A nanobody against a Bacillaceae histidine triad protein

The surface the binder covered on this histidine triad (HIT) family protein from Bacillaceae was made of helices, several loops and part of a strand, with a mix of aromatic, aliphatic and charged side chains. All structures and binding effects described here were computed, and none was measured.

Target sequence: MNNSCIFCSVTKGDIPSNTIMENDWTKSFLDIRPINPGHTLVIPKMHVNSIHDLNEENYLRLMESVRQISSILHEKFTPRKVGIAIAGFDIEHLHIHVVPMYRYHDITSEKYLTGTILEADPNSLKEIEEFIKSE

Starting nanobody sequence: QVQLVESGGGLVQPGGSLRLSCAASGFPVIVPDMYWVRQAPGKGPEWLSHMNFFTSSKKYTDSVKGRFTISRDNAKNTLYLQMNSLKPDDTAVYYCVADGLYDDEPDYWGQGTQVTVSS

Predicted structure:
């Protein structure tokens, strides 16, 4: 049910998040199990499971938000590349990982693929959010 | 240009305390993993403690567990090692270490600070 979806609750503001960018259609916020500093989730506000469940207009809105986040992360974190992935099954609300990469296997690492990345301290996430928003 | 600069070492009596600092500068981003390592005369390096920025998890080798505490102040970009109940066996040069950021970068080491525990 949509009222039990954690990401629907994040988009409504019922669950706090480290929000980087928000518009009428999408919300972008820091992942609580980050691979690297600035690891961001970009999600549609509508509840869909998969990218192919989006019509063309909503797909384009989502991917434009991904492009803007990628640009912000590139500027703020000087990564070798910004990685983009759709991979997780544990939350059935479409979420796109946008990750500053420094090492070749950052988004294909055993830790990420096995889900063993540890949860970040809320104060550390707040510091990263403040850094992204600073001039 | 990346630098790690340790300070706070010195001469202390057994049972005493010292607080080591490591000032980090020149890193383009926050380095997630930082360590304290010591090297006593004639011995190999001993990796004492580790702290991850994201999880705030703290890990210690058995020889210092319960006596030493690692911490960091991210606003000052500084890593600390609080050393209590010091023993003569703790005499060593203490180094701050940060993982290399990119694949082709070595780990970064400070110049070290001397700690001497003797009566």
């Amino acid at each position: 049910m949509n009222n039990s979806c954690i990401f629907c609750s994040v988009t409504k503001g019922d669950i706090p998040s480290n929000t980087i960018m928000e518009n009428d259609w999408t919300k972008s916020f820091l992942d609580i199990r980050p691979i690297n500093p600035g690891h961001t989730l970009v999600i549609p506000k509508m509840h869909v499971n998969s990218i192919h469940d989006l019509n063309e207009e909503n797909y384009l809105r989502l991917m434009e938000s991904v492009r803007q986040i990628s640009s912000i992360l590139h500027e703020k974190f000087t990564p070798r590349k910004v990685g983009i992935a759709i991979a997780g099954f544990d939350i059935e609300h479409l979420h796109i990982h946008v990750v500053p990469m420094y090492r070749y296997h950052d988004i294909t690492s055993e830790k990420y693929l096995t889900g063993t990345i540890l949860e970040a301290d809320p104060n550390s996430l707040k510091e990263i959010e403040e850094f992204i928003k600073s001039e | 240009q990346v630098q790690l600069v340790e300070s706070g070492g010195g001469l202390v009596q057994p049972g005493g305390s010292l607080r080591l600092s490591c000032a980090a500068s020149g890193f383009p981003v926050i380095v997630p993993d930082m360590y304290w390592v010591r090297q006593a005369p004639g011995k190999g390096p001993e990796w004492l403690s580790h702290m991850n920025f994201f999880t705030s998890s703290k890990k210690y080798t058995d020889s210092v567990k319960g006596r030493f505490t690692i911490s960091r102040d991210n606003a000052k970009n500084t890593l600390y090692l609080q050393m209590n109940s010091l023993k003569p066996d703790d005499t060593a040069v203490y180094y701050c270490v940060a993982d290399g950021l990119y694949d082709d970068e070595p780990d970064y080491w400070g110049q070290g600070t001397q700690v001497t525990v003797s009566s």

Residues are numbered sequentially along each chain, without an antibody numbering scheme. Substitutions were always in the binder, and each trial was built on and compared with the current lead. At first that was the starting nanobody, which could not be placed reliably on the target.

Trial 1 made F53Q and F54H in CDR2, and predicted affinity was lower. Two neighbouring phenylalanines became polar, but neither version had a dependable binding mode, so no contact could explain the decline.

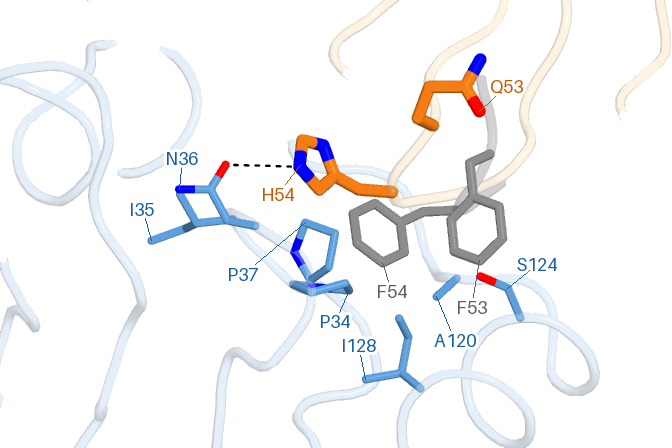
F53Q and F54H near target P34, N36, P37 and I128, with old side chains in gray, new ones in orange and target residues in blue. The close-ups each come from a single predicted structure, whose polar contacts are dashed; the text follows the consensus of the predictions, so the two can differ.

Trial 2 paired S56G in CDR2 with L101I in CDR3, leaving predicted affinity about the same. After removing a hydroxyl-bearing side chain and reshaping a hydrophobic one, the binder's position remained uncertain.

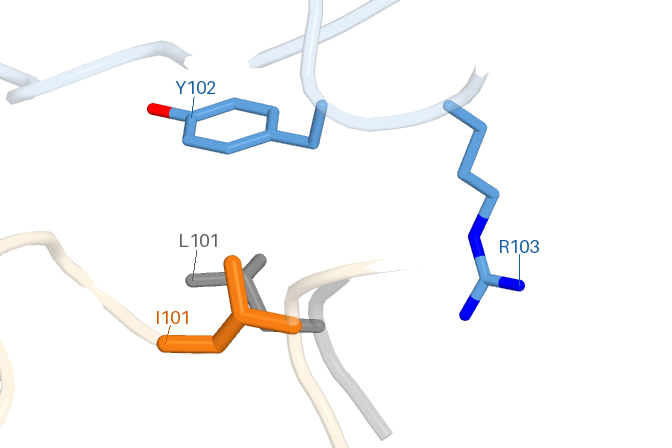
L101I beside target Y102 and R103.

With I30L in CDR1 and Y102A in CDR3, trial 3 gave essentially unchanged predicted affinity. The binder lost an aromatic ring and still had no settled placement, so the starting design stayed the current lead.

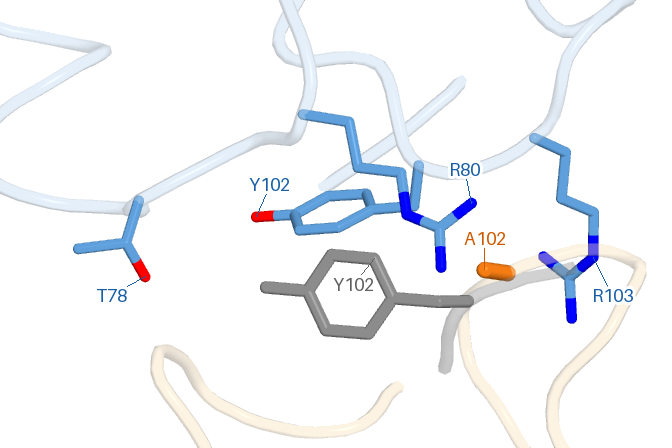
Binder Y102A near target T78, R80, Y102 and R103.

Trial 4 combined F54L and Y102F, and predicted affinity was far higher. A well-defined complex emerged. Binder L54 rested against the target's P34, N36 and P37 loop and formed a backbone-to-backbone hydrogen bond with target D121, while binder F102 lay against target R80 and Y102. Leucine plausibly suited the nonpolar proline rings, and phenylalanine the flat faces of arginine and tyrosine, though their contributions could not be separated. Both were carried forward.

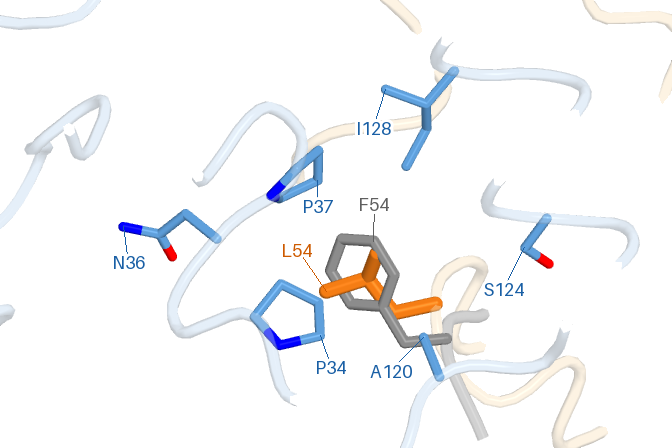
F54L near target P34, N36, P37, S124 and I128.

In trial 5, F53H and L101A gave lower predicted affinity. Binder F53 had packed on target S124, E127 and I128 and made a backbone hydrogen bond to S124; histidine lay against target P37 instead. The backbone of binder A101 bonded to target R103, and CDR1 gained packing on target F77, E127 and I128. These gains may not have offset the hydrogen bonds lost from binder L54 to target D121 and from binder S56 to target D121 and S124.

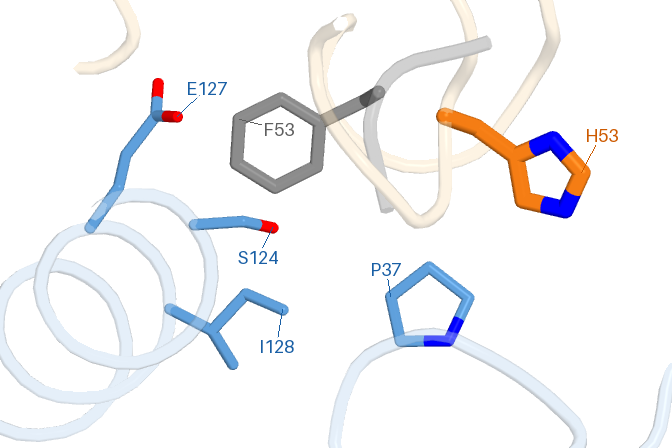
F53H among target P37, S124, E127 and I128.

Trial 6 introduced L54M and L101F, and predicted affinity came out lower. Methionine kept target P34, P37 and the D121 backbone bond but traded N36 for I128. Binder F101 only grazed target Y102 and R103, as leucine had. Binder P28 and I30 left target F131, and framework R72 lost its salt bridge to target E127, suggesting a less favorable seating on that helix.

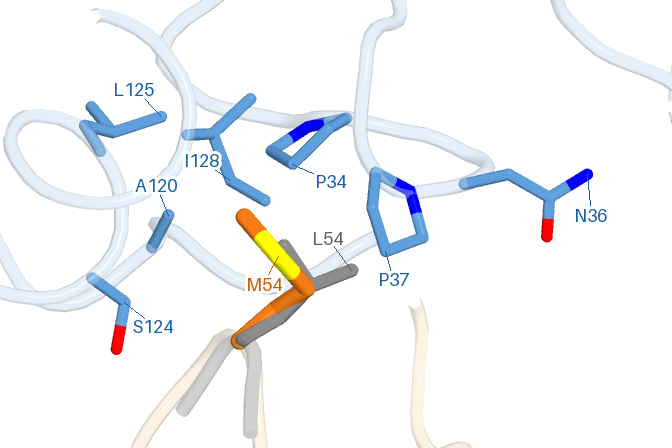
L54M near target P34, N36, P37 and I128.

Trial 7 made V31I and L54F; predicted affinity was far lower. Binder V31 had touched target Y102 and L54 the proline-rich loop, but with both enlarged the complex was no longer reliably modelled. Crowding was a possible cause.

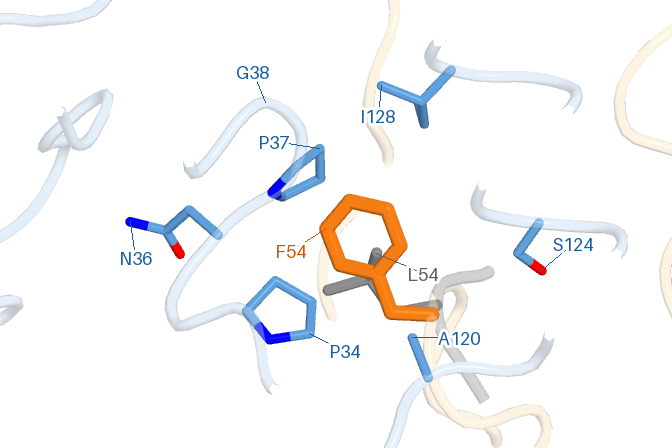
L54F near target P34, N36, P37 and A120.

F53K and E105D, in trial 8, led to higher predicted affinity. Lysine left the target's S124, E127 and I128 helix for P37, while binder I30 gained packing on target E127 and I128, and V31 on target F77. Binder L54 and S56 lost their hydrogen bonds to target D121, and position 105 had no lasting contact before or after. Trial 5 had shown a similar rearrangement with the opposite outcome, so contacts alone did not explain the gain. Both substitutions entered the current lead.

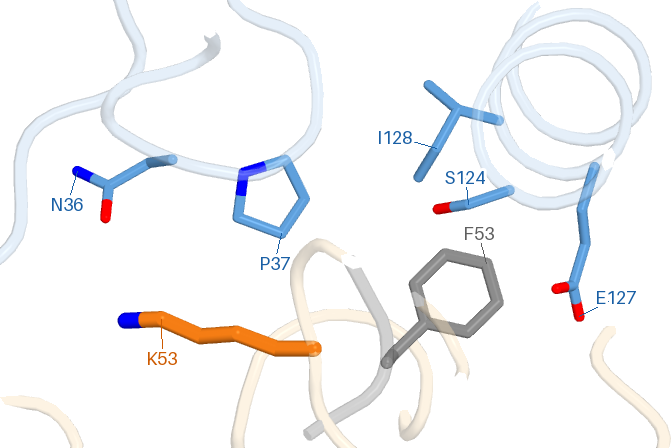
F53K near target N36, P37, S124, E127 and I128.

Trial 9 tested I30Y with L101E and returned far lower predicted affinity. Binder I30 had nestled among target F77, E127, I128 and F131, whereas L101 had hardly engaged the target. The variant had no dependable placement. Tyrosine may have been too bulky for that largely hydrophobic patch, but the new charge could also have contributed.

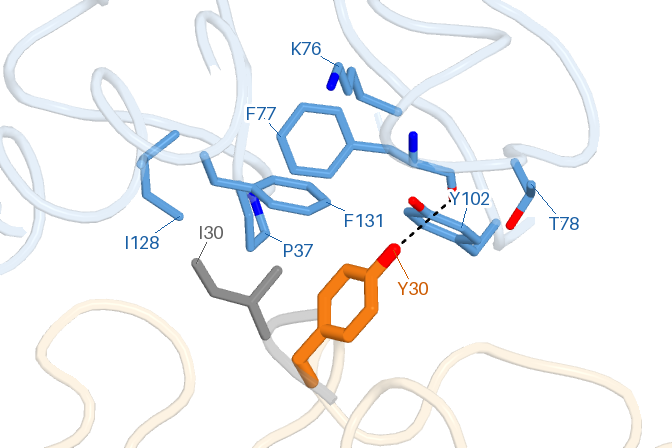
I30Y near target F77, I128 and F131.

For D103L alone, in trial 10, predicted affinity was far lower. The binder's aspartate had lain against target R103 and hydrogen-bonded to the backbone of target Y104. Leucine, whose side chain cannot hydrogen-bond, only brushed this loop. A new contact between binder P28 and target T78 evidently did not compensate.

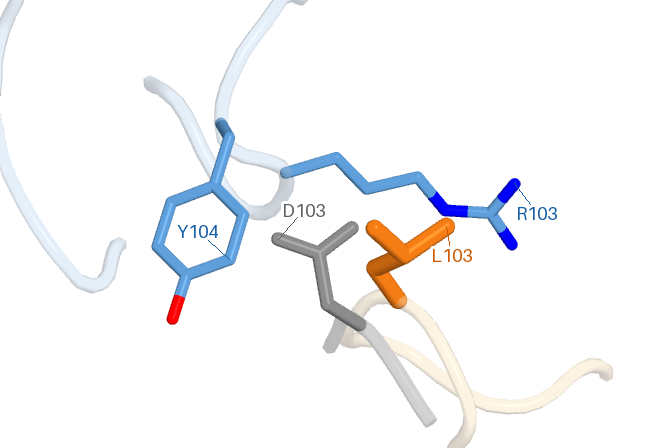
D103L beside target R103 and Y104.

Trial 11 brought together P28S and F102I, with far lower predicted affinity. Binder P28 had packed on target F77 and F131, while serine merely skimmed target K76 and F131. Isoleucine kept target R80 but lost target Y102, and binder V31 came off target F77. Reduced nonpolar contact with the target's aromatic rings was a likely cause.

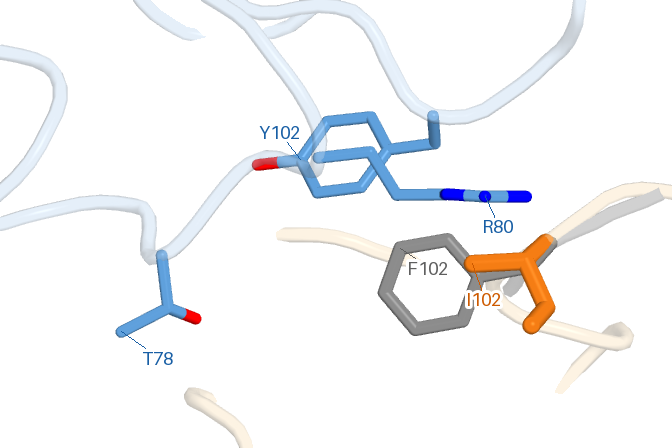
Binder F102I near target T78, R80 and Y102.

Trial 12 made V31I by itself, and predicted affinity was lower. Isoleucine touched target F77 and Y102 just as valine had, but binder P28 lost target F77, as if the extra carbon had nudged CDR1 aside. The milder outcome hinted that L54F had contributed to the large loss in trial 7, although the backgrounds differed.

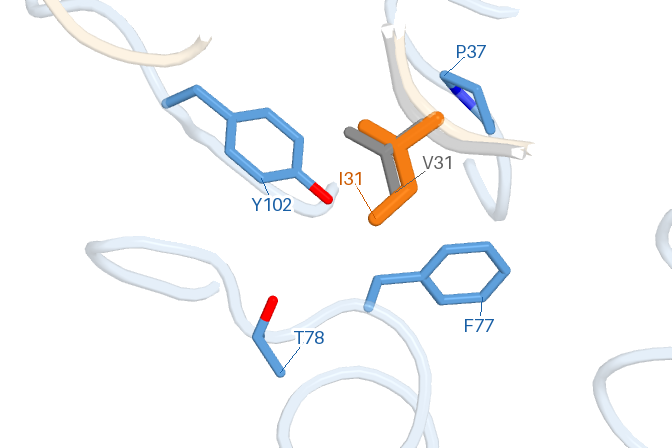
V31I near target P37, F77, T78 and Y102.

After P28W and I30Y in trial 13, predicted affinity was far lower. Tryptophan kept target F77 and hydrogen-bonded to the target K76 backbone but gave up F131; tyrosine kept target F77 and F131 but lost E127 and I128. Binder T55 and S56 gained contacts with target L118 and S124, respectively, yet binder V31 left target F77 and the R72 salt bridge broke. The larger rings probably kept CDR1 from seating closely.

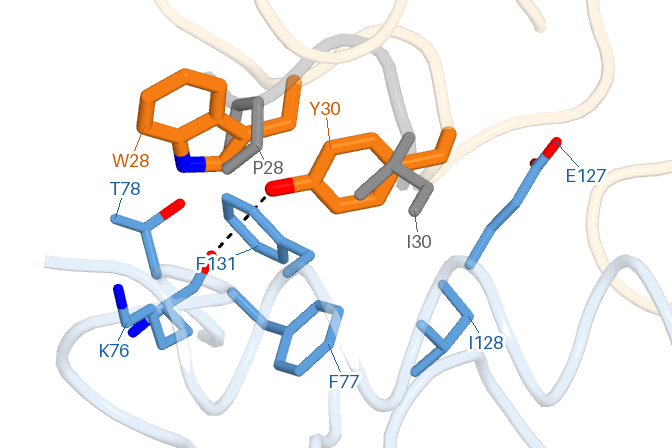
P28W and I30Y near target K76, F77, E127, I128 and F131.

Trial 14 combined L101S and D103Q and showed lower predicted affinity. Position 101 stayed peripheral, and glutamine, although polar, reproduced neither the aspartate's packing on target R103 nor its bond to target Y104. Binder N74 gained target F131, but binder K53, L54 and G100 lost contacts with target P37, I35 and R103, respectively, consistent with a shifted binder.

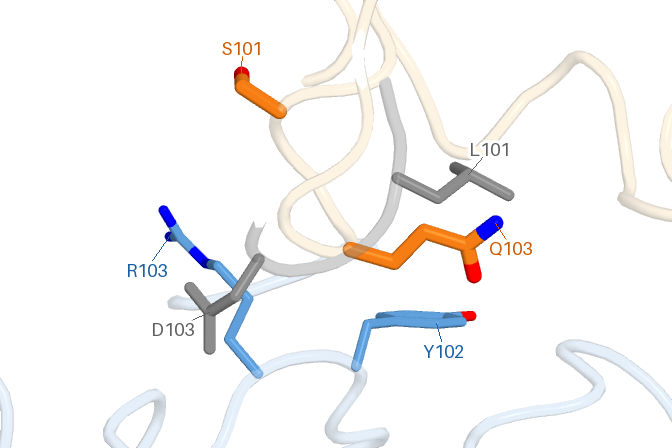
L101S and D103Q near target Y102 and R103, with the old binder laid onto the new pose.

Trial 15 made S57D in CDR2, and predicted affinity was higher. Neither residue contacted the target steadily. Neighbouring binder S56, however, gained hydrogen bonds to target D121 through both backbone and side chain, and another to the target S124 backbone. The benefit was probably indirect, through the positioning of CDR2. This variant became the current lead.

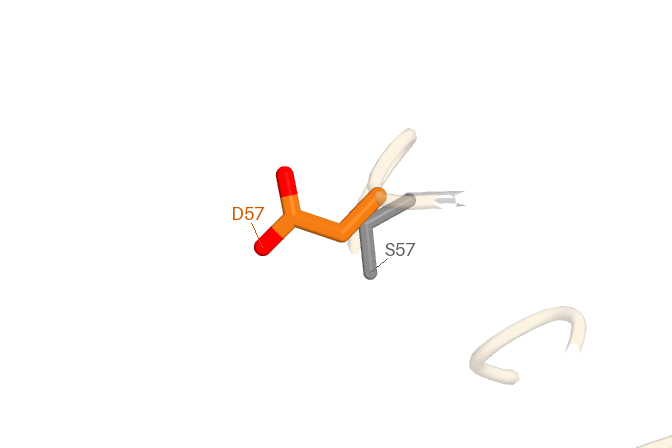
S57D, with no target residue close enough to be drawn.

With F27L in CDR1, trial 16 yielded far lower predicted affinity. Phenylalanine had only grazed target T78, and leucine only grazed target F77 and T78. Binder L101 gained packing on target Y102, while S56 lost its bond to the target S124 backbone. These small changes hardly explained the loss; the ring may have supported the shape of CDR1.

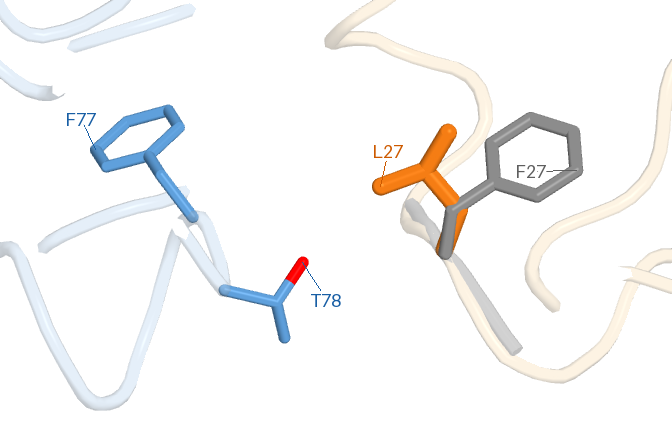
F27L near target F77 and T78.

In trial 17, D103G left predicted affinity lower. Glycine gave up the packing on target R103 and the bond to target Y104, but formed a backbone-to-backbone hydrogen bond with target Y102. That may be why it cost less than leucine had.

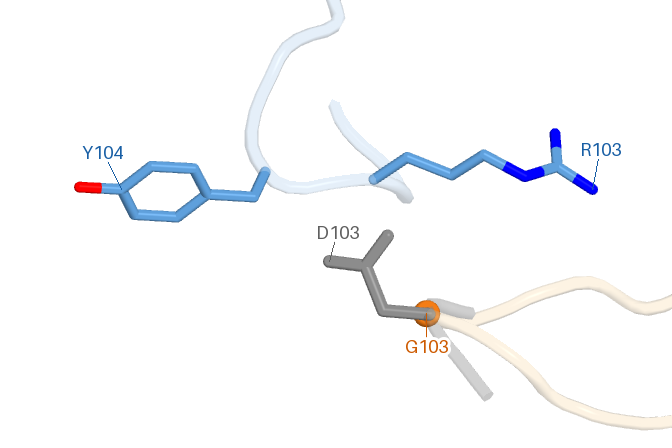
D103G beside target R103 and Y104.

Trial 18 paired K53N with D103Y, and predicted affinity was far lower. In the current lead, binder K53 hydrogen-bonded to target N36 and packed on target P37; the shorter asparagine kept only the packing. Tyrosine lost both aspartate contacts and barely reached target T78 and Y102. Losing polar anchors in two loops probably accounted for the result.

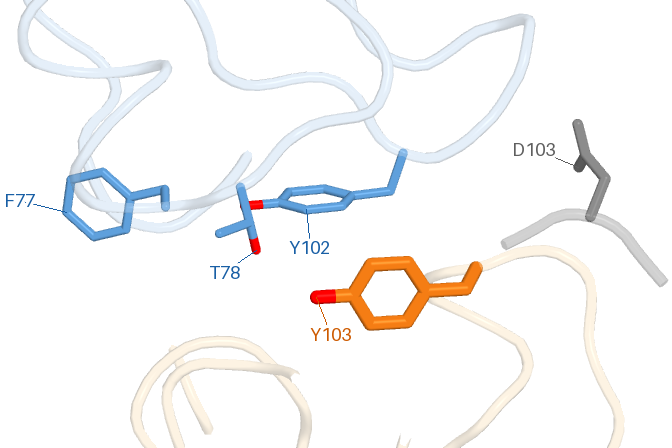
D103Y near target F77, T78 and Y102, with the old binder laid onto the new pose.

The best design overall came from trial 15 and carried F53K, F54L, S57D, Y102F and E105D. It had a confidently modelled interface and far higher predicted affinity than the start.

Final nanobody sequence: QVQLVESGGGLVQPGGSLRLSCAASGFPVIVPDMYWVRQAPGKGPEWLSHMNKLTSDKKYTDSVKGRFTISRDNAKNTLYLQMNSLKPDDTAVYYCVADGLFDDDPDYWGQGTQVTVSS

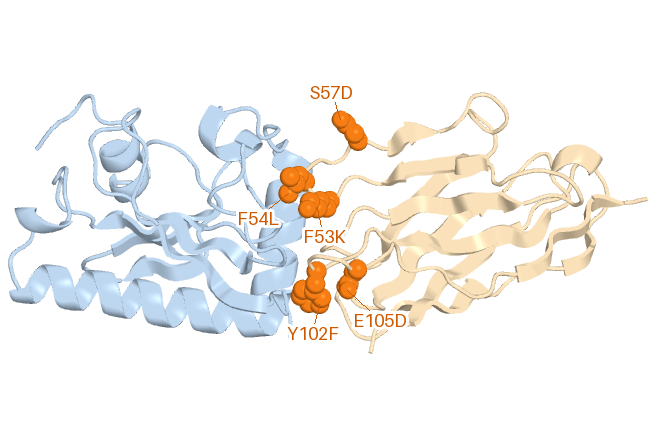
The whole final complex, with the target in pale blue, the binder in pale orange and side chains that differ from the start as orange spheres.

The predictions favored compact nonpolar residues in CDR1: P28 on target F77, T78 and F131, I30 on target E127, I128 and F131, and V31 on target F77 and Y102. In CDR2 they favored leucine at 54 against the target's P34 to P37 loop, lysine at 53 reaching target N36, and serine at 56 bonding to target D121 and S124, apparently helped by aspartate at 57. Framework R72 and N74 supplied a salt bridge and a hydrogen bond to target E127. In CDR3, the preferred arrangement had phenylalanine at 102 against target R80 and Y102, the G100 backbone bonded to target R103, and aspartate at 103, whose short acidic side chain suited the target's R103 and Y104 backbone.

The predictions argued against replacing binder D103, swapping F27 for leucine despite its slight contact, or enlarging V31. Designs with bulky aromatics at binder positions 28, 30 or 54, or with serine at 28 and isoleucine at 102, also fared poorly, although that evidence came from paired substitutions.